Designing a nanobody against EthD

The target is the ethyl tert-butyl ether degradation protein EthD, from Pseudomonadota.

Target sequence: MEKIATGATHDDPTVTFYVIYTGGPDARFDRNWYVDHHLPLVMKSWSKYGLESVAALFRSGEQNGTQVICECNFRDMAAVHAAFDSPEAAAVMADVIHFTELMPQRLRVVPI

Starting nanobody, numbered sequentially along the chain: EVQLVESGGGLVQAGGSLRLSCVASGITVETRFLAWYRQPPGNERDWVATIHLDNTRYADSVKGRFTVSRDNAKNTLYLQMNSLEPEDTATYYCWDWFRDIWGQGTLVTVSS

In silico complex, binder last:
């Protein structure tokens, strides 16, 4: 698991946001670009808005379905909105073609 | 407040054309990851088309017949639908990936 974090802590509930890439095991996904370029771009773009960490999880094995999960931890929901509405968001999304043709799927989770 | 408002739906004969509009407020269509979806009667929503910056993508069922575009000055997303078939009958929605916000939908009915 590759993780990039700001190290921020606070007493408000954090928001975990997943970006999921689903496809066949042979679908193009450039892991080196993702880890070395995309995730740092995400942190650089959104840490000032409250993104605290990103982590990449890659599927083991050769099954169809979820191939890559990005776990994004934000300070709160307002931070999510600030990051997603930011001028930097366009460049973050535009970078996706550099590592995959799979469509990023969003998933917000609520911890128990 | 982010809002998406679709219009332009109606009754049209098979083989005809129709242009849908989605007027956005609270976001700028120029830089957002936006999509058209449709929900046929009694079915789930299906992806139709996506636009982000200069990149467009289409579902196979509409490729060559539908064109997504935008007018940045009017902050409006368009779906030009040509060579309509009865199977295109659905409520059409525009959607913003970042905010997970849907418009109210506009009904397109294609008669044989």
């Amino acid at each position: 698991m590759e993780k990039i974090a700001t190290g921020a802590t606070h007493d408000d509930p954090t928001v975990t946001f997943y970006v999921i890439y689903t496809g066949g095991p042979d679908a193009r996904f450039d892991r080196n670009w993702y880890v070395d370029h995309h995730l740092p771009l995400v942190m650089k773009s959104w840490s000032k808005y409250g993104l605290e960490s990103v982590a990449a999880l890659f599927r083991s094995g050769e099954q169809n379905g979820t191939q890559v999960i990005c776990e994004c931890n934000f300070r709160d929901m307002a931070a999510v909105h600030a990051a997603f509405d930011s001028p930097e968001a366009a460049a973050v999304m535009a970078d996706v073609i550099h590592f995959t043709e799979l469509m990023p799927q969003r998933l917000r989770v609520v911890p128990i | 407040e982010v809002q998406l408002v679709e219009s332009g739906g109606g009754l049209v004969q098979a083989g005809g054309s129709l242009r849908l509009s989605c007027v956005a407020s609270g976001i700028t269509v120029e830089t957002r990851f936006l999509a058209w979806y449709r929900q046929p009667p009694g079915n789930e929503r299906d992806w139709v088309a996506t636009i982000h910056l200069d990149n467009t993508r289409y579902a196979d069922s509409v490729k060559g017949r539908f064109t997504v575009s935008r007018d940045n000055a009017k902050n409006t997303l368009y779906l030009q639908m040509n060579s309509l078939e009865p199977e295109d009958t659905a409520t059409y929605y525009c959607w913003d990936w970042f905010r997970d916000i849907w418009g109210q939908g506009t009904l397109v009915t294609v008669s044989s």

Every structure and binding verdict here comes from computation, and none from experiment.

Can a variant with phenylalanine in place of His52 out-bind the template, meaning the best design so far? Prediction: no, it ties. In the binder's CDR2 loop, histidine rests against the target's helical Ala90, Met93 and Ala94. Phenylalanine keeps only the latter two. Elsewhere, binder Thr50 and Leu53 gain contacts while Trp97 loses one, so the changes may cancel. The starting design remains the template.

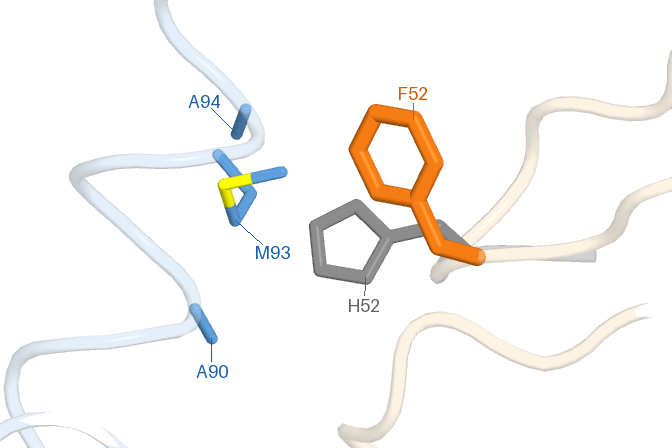
Phenylalanine (orange) in place of His52 (gray), with target Ala90, Met93 and Ala94 (blue). In every panel, a dashed line is a polar contact in that particular model; the text counts only contacts that most of the models share.

Should tyrosine in place of Phe33 make the nanobody bind worse? Prediction: no, it should bind better. Both rings, in CDR1, lie against target Met93 and Pro104, though tyrosine gives up Met103. Its hydroxyl may suit a partly exposed site, but the contacts do not explain the gain. Tyr33 joins the template.

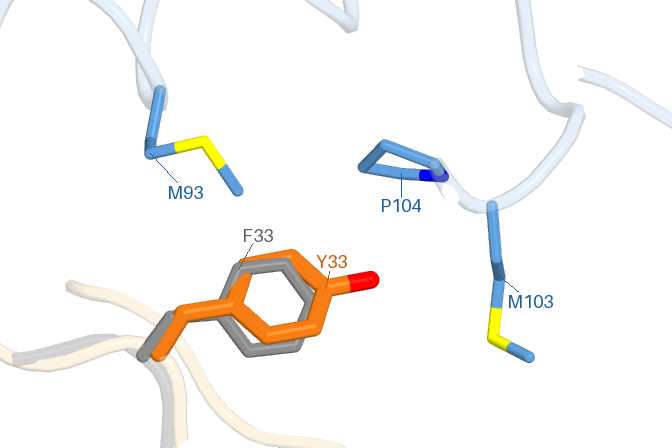
Tyrosine in place of Phe33, with target Met93, Met103 and Pro104.

What is the verdict on glutamate in place of Arg32 together with methionine in place of Arg57? Prediction: favorable, with stronger binding. In CDR1, Arg32 forms a salt bridge to target Asp85 and a hydrogen bond to the Phe84 backbone, whereas glutamate finds no lasting partner. In CDR2, methionine loses arginine's hydrogen bond to the target's Glu101 backbone, but still touches that residue and adds Ile97.

Binder Asn55 also reaches target Ile97, and binder Tyr33 and Trp95 meet target Met103. Added hydrophobic packing may outweigh the lost polar bonds, though neither substitution can be credited alone. Both are carried forward.

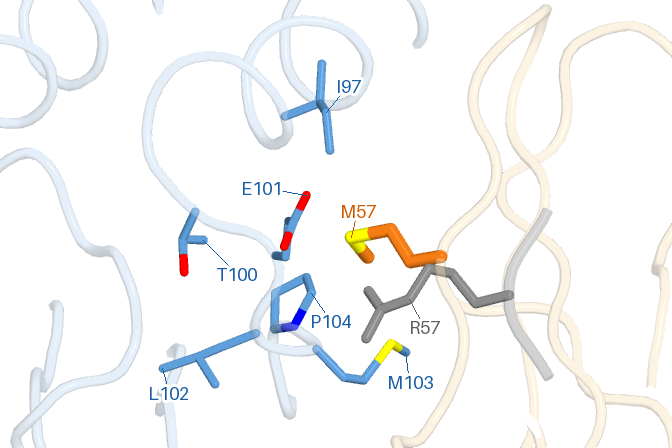
Methionine in place of Arg57, with target Ile97 and the stretch from Thr100 to Pro104.

Is proline in place of Ala35 a gain, a loss or neutral for binding? Prediction: a gain. This CDR1 alanine only grazes target Met103, while proline's larger nonpolar ring settles against it, plausibly filling a gap. Binder Tyr37 also reaches that methionine as Trp95 leaves it, and binder Tyr33 and Trp97 lose touch with target Pro104 and Phe17, respectively. Pro35 enters the template.

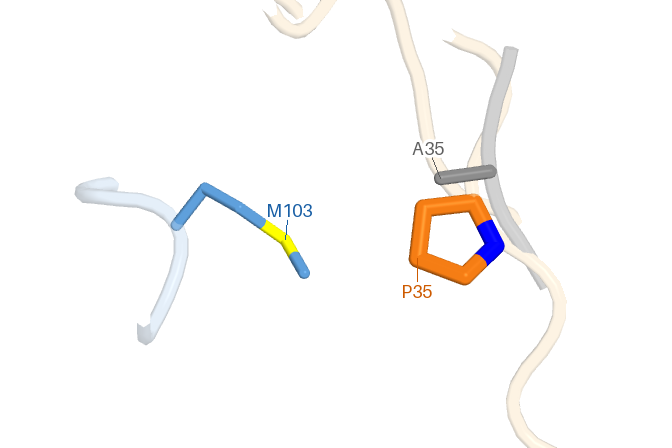
Proline in place of Ala35, with target Met103.

Is binding lower or higher with methionine in place of Leu53? Prediction: neither, it is essentially the same. Methionine turns a glancing CDR2 contact with target Ala94 into a fuller one, but binder Tyr37 slips off target Met103. Exchanging these hydrophobic side chains seems an even trade, and Leu53 stays.

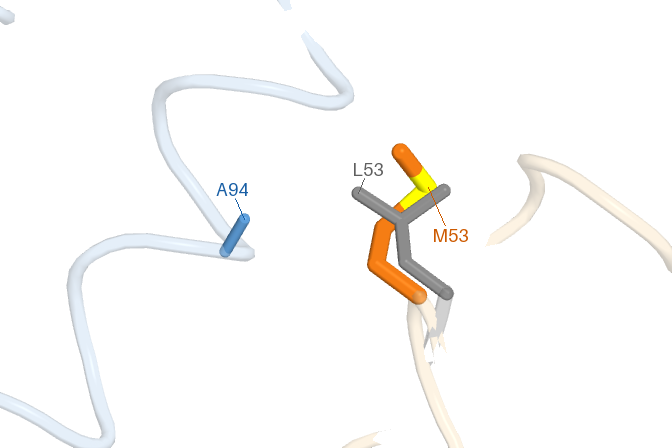
Methionine in place of Leu53, with target Ala94.

Can phenylalanine in place of His52 out-bind the template as it now stands? Prediction: no, it falls short. Either ring touches target Ala90, Met93 and Ala94, so the contacts leave the loss unexplained. A substitution that ties in one background can evidently cost something in another. His52 stays.

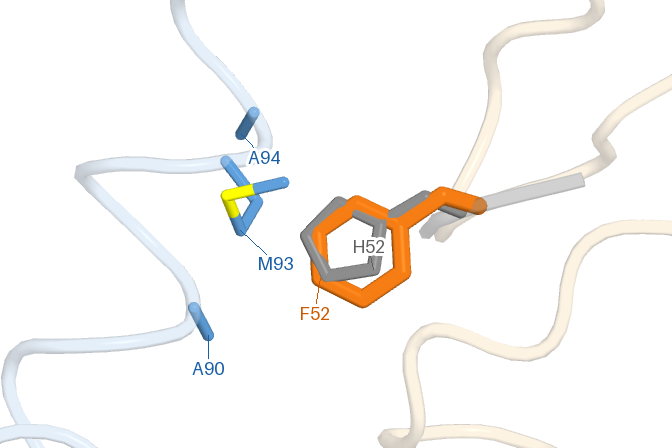
Phenylalanine in place of His52, with target Ala90, Met93 and Ala94.

Should a variant with leucine in place of Tyr33 and glutamine in place of Phe98 bind worse? Prediction: yes, far worse than the template. Tyr33 covers target Met93 and Met103, while Phe98, in CDR3, nestles among target Trp46, Phe84, Ala89 and Met93. With both rings gone, the binder cannot be placed reliably. This trial alone cannot divide the blame, and neither substitution is kept.

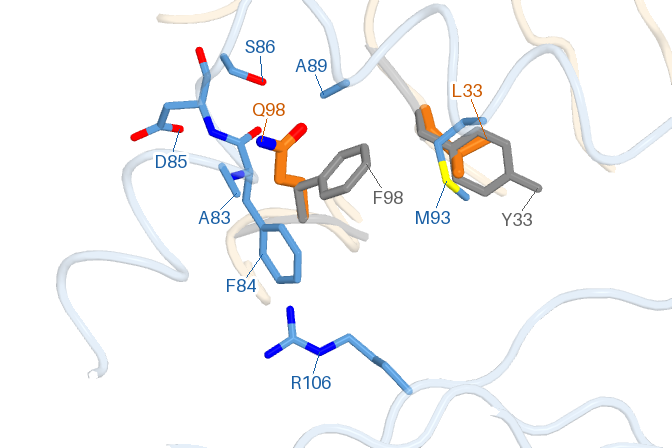
Leucine in place of Tyr33 and glutamine in place of Phe98, overlaid on the template's pose, with target residues including Phe84, Ala89 and Met93.

What is the verdict on tyrosine in place of Arg99? Prediction: unfavorable, with much weaker binding. This CDR3 arginine forms a salt bridge with target Asp85. Uncharged tyrosine holds no stable contact, the binder shifts, and its Tyr37 leaves target Met103. The charge pair probably helps position the loop, and Arg99 stays.

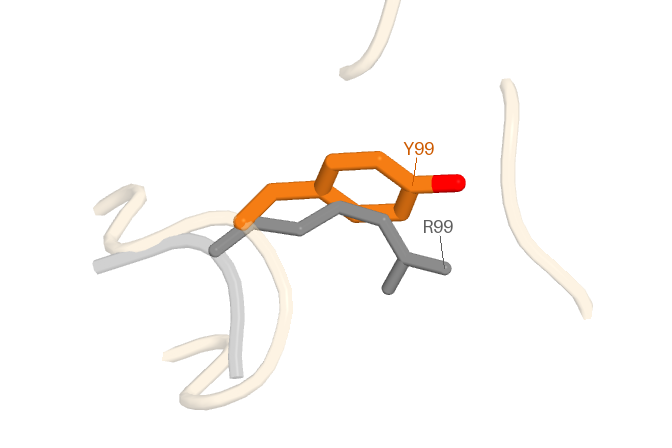
Tyrosine in place of Arg99, with the template overlaid on the new pose and no target residue near enough to draw.

Is alanine in place of Tyr33 a gain, a loss or neutral? Prediction: a large loss. No dependable binding arrangement emerges. A lone methyl group presumably cannot span target Met93 and Met103 as the ring does, and the template keeps its tyrosine.

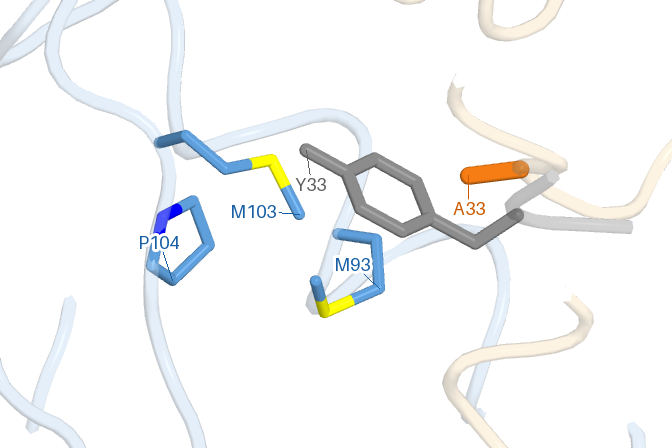
Alanine in place of Tyr33, overlaid on the template's pose, with target Met93, Met103 and Pro104.

Is binding lower or higher with aspartate in place of Arg99? Prediction: much lower. The partner of target Asp85 becomes a like charge, and the binder's placement turns uncertain. Repulsion may contribute, but neutral tyrosine also fails here, so losing the salt bridge is the simpler shared explanation. Arg99 is retained.

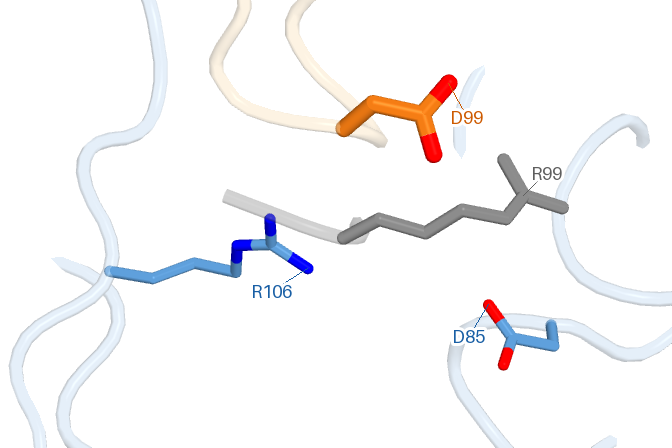
Aspartate in place of Arg99, with target Asp85 and Arg106.

Can a variant with threonine in place of Asp100 out-bind the template? Prediction: no, it falls far short. This CDR3 aspartate lies against target Arg106, and with threonine no convincing complex forms. A negative charge may be valuable beside that arginine, although no salt bridge is modelled. Asp100 stays.

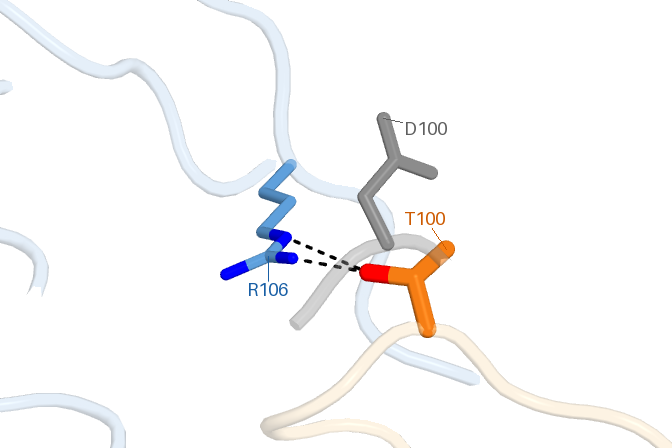
Threonine in place of Asp100, with target Arg106.

Should glutamate in place of Trp97 weaken binding? Prediction: yes, by a wide margin. This CDR3 tryptophan presses against target Val19, Met93 and Arg106. It also hydrogen-bonds to the target's Pro104 backbone and, through its own backbone, to Arg106. Glutamate brings a charge to a largely nonpolar site and removes the broad indole ring, which may be why the variant finds no reliable fit. It is set aside.

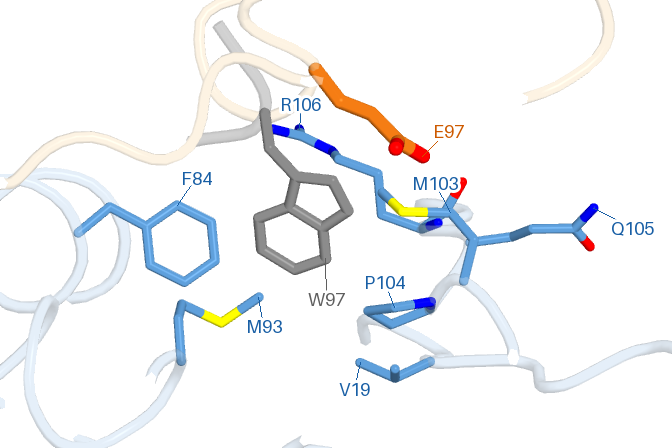
Glutamate in place of Trp97, overlaid on the template's pose, with target residues including Val19, Met93, Pro104 and Arg106.

What is the verdict on glutamine in place of Phe98 by itself? Prediction: unfavorable, with far weaker binding. The binder has no well-defined position even with Tyr33 present. Glutamine could in principle keep the backbone hydrogen bond to target Arg106, so the likelier problem is a polar amide in the hydrophobic pocket around target Trp46 and Phe84. Phe98 stays.

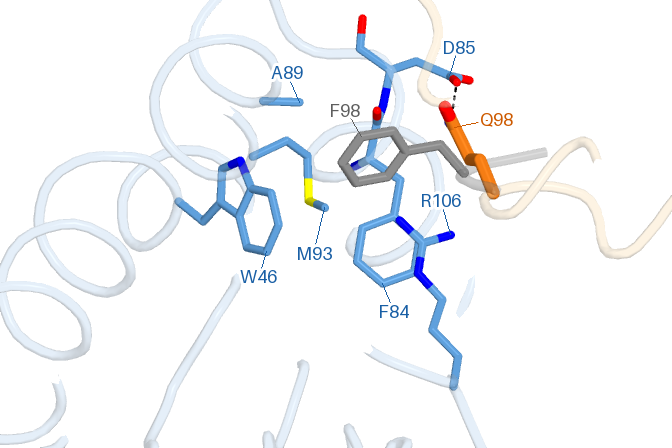
Glutamine in place of Phe98, with target residues including Trp46, Phe84, Ala89 and Met93.

Is serine in place of Trp97, with leucine in place of Phe98, a gain, a loss or neutral? Prediction: a large loss. Both CDR3 rings beside target Met93 disappear, and no trustworthy complex results. Leucine preserves hydrophobic character, but its own effect cannot be separated from the loss of tryptophan. The template is unchanged.

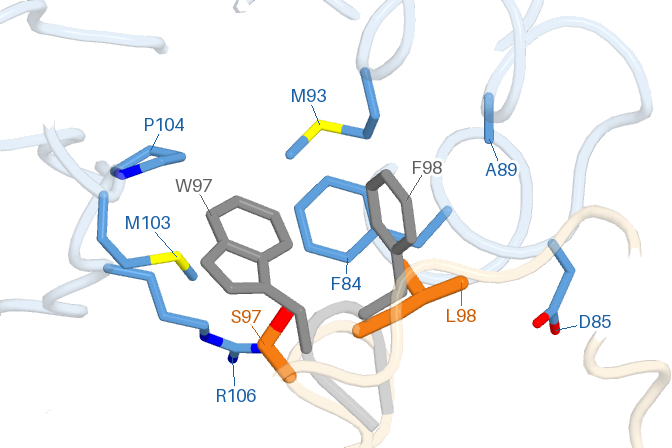
Serine in place of Trp97 and leucine in place of Phe98, overlaid on the template's pose, with target residues including Phe84, Met93 and Arg106.

Is binding lower or higher with glycine in place of Asn55? Prediction: higher. This CDR2 asparagine only brushes target Ala94 and Ile97, and glycine just skims Ile97. The new contacts arise next door: binder His52 hydrogen-bonds to the target's Ala94 backbone, and binder Leu53 settles onto target Ala90 and Ala94, although binder Tyr37 leaves target Met103. Glycine's backbone freedom may let the loop fit the helix more closely. Gly55 joins the template.

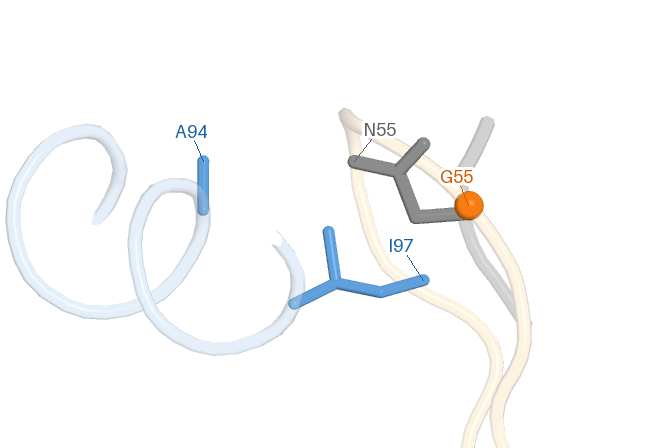
Glycine in place of Asn55, with target Ala94 and Ile97.

Can leucine in place of Tyr33, on its own, out-bind this template? Prediction: no, it falls far short. Leucine still touches target Met93 and Met103, but hydrogen bonds vanish between binder His52 and target Ala94, and between binder Asp54 and target His98. The aromatic ring may therefore help seat CDR2 as well as cover the methionines. Tyr33 stays.

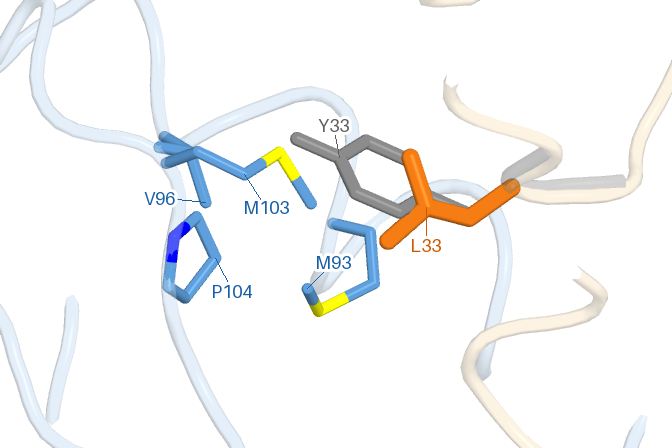
Leucine in place of Tyr33, with target Met93, Val96, Met103 and Pro104.

Should the nanobody bind worse with methionine in place of His52? Prediction: yes, far worse. Methionine keeps target Ala94 and reaches Ile97, but loses Ala90, Met93 and the hydrogen bond to the Ala94 backbone. A regained contact between binder Tyr33 and target Pro104 does not compensate. A compact ring that can hydrogen-bond seems to suit this template, and His52 stays.

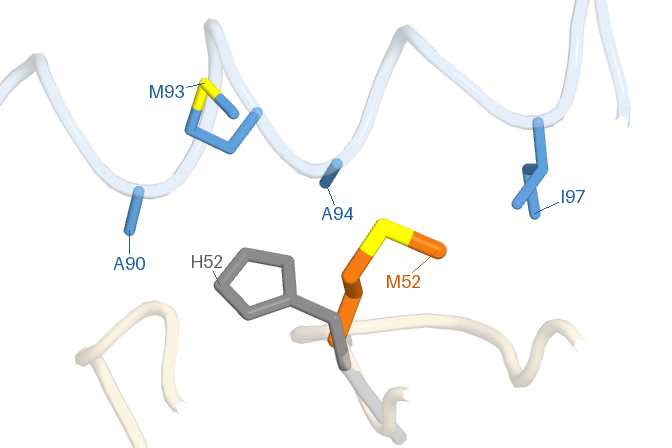
Methionine in place of His52, with target Ala90, Met93, Ala94 and Ile97.

The best design overall carries Glu32, Tyr33, Pro35, Gly55 and Met57. It is predicted to bind far better than the starting nanobody, with a confidently modelled interface.

Final sequence: EVQLVESGGGLVQAGGSLRLSCVASGITVETEYLPWYRQPPGNERDWVATIHLDGTMYADSVKGRFTVSRDNAKNTLYLQMNSLEPEDTATYYCWDWFRDIWGQGTLVTVSS

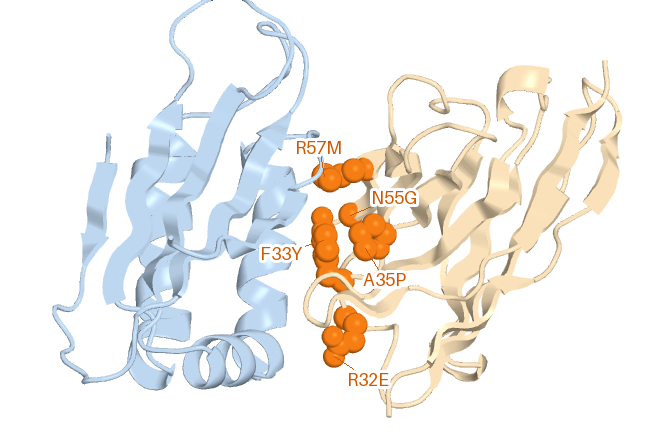
The final complex, with the target pale blue, the binder pale orange and side chains that differ from the start as orange spheres.

Against EthD, the predictions favor an aromatic core around target Met93. Binder Trp97 reaches the strand residues Val19 and Arg106, binder Phe98 occupies the pocket by target Trp46 and Phe84, and binder Tyr33 spans target Met93 and Met103, with Pro35 also meeting the latter. Beside this core they favor complementary charges: binder Arg99 at target Asp85, and binder Asp100 at target Arg106.

In CDR2, they favor histidine at 52, a hydrophobic leucine or methionine at 53, and glycine at 55, fitting the loop to the target helix around Ala94. Binder Met57 extends the packing to target Val96 and Ile97, though its benefit is seen only together with Glu32.

The changes to avoid, by these predictions, are stripping the rings from binder positions 33, 97 and 98, removing the charges at 99 and 100, and replacing His52.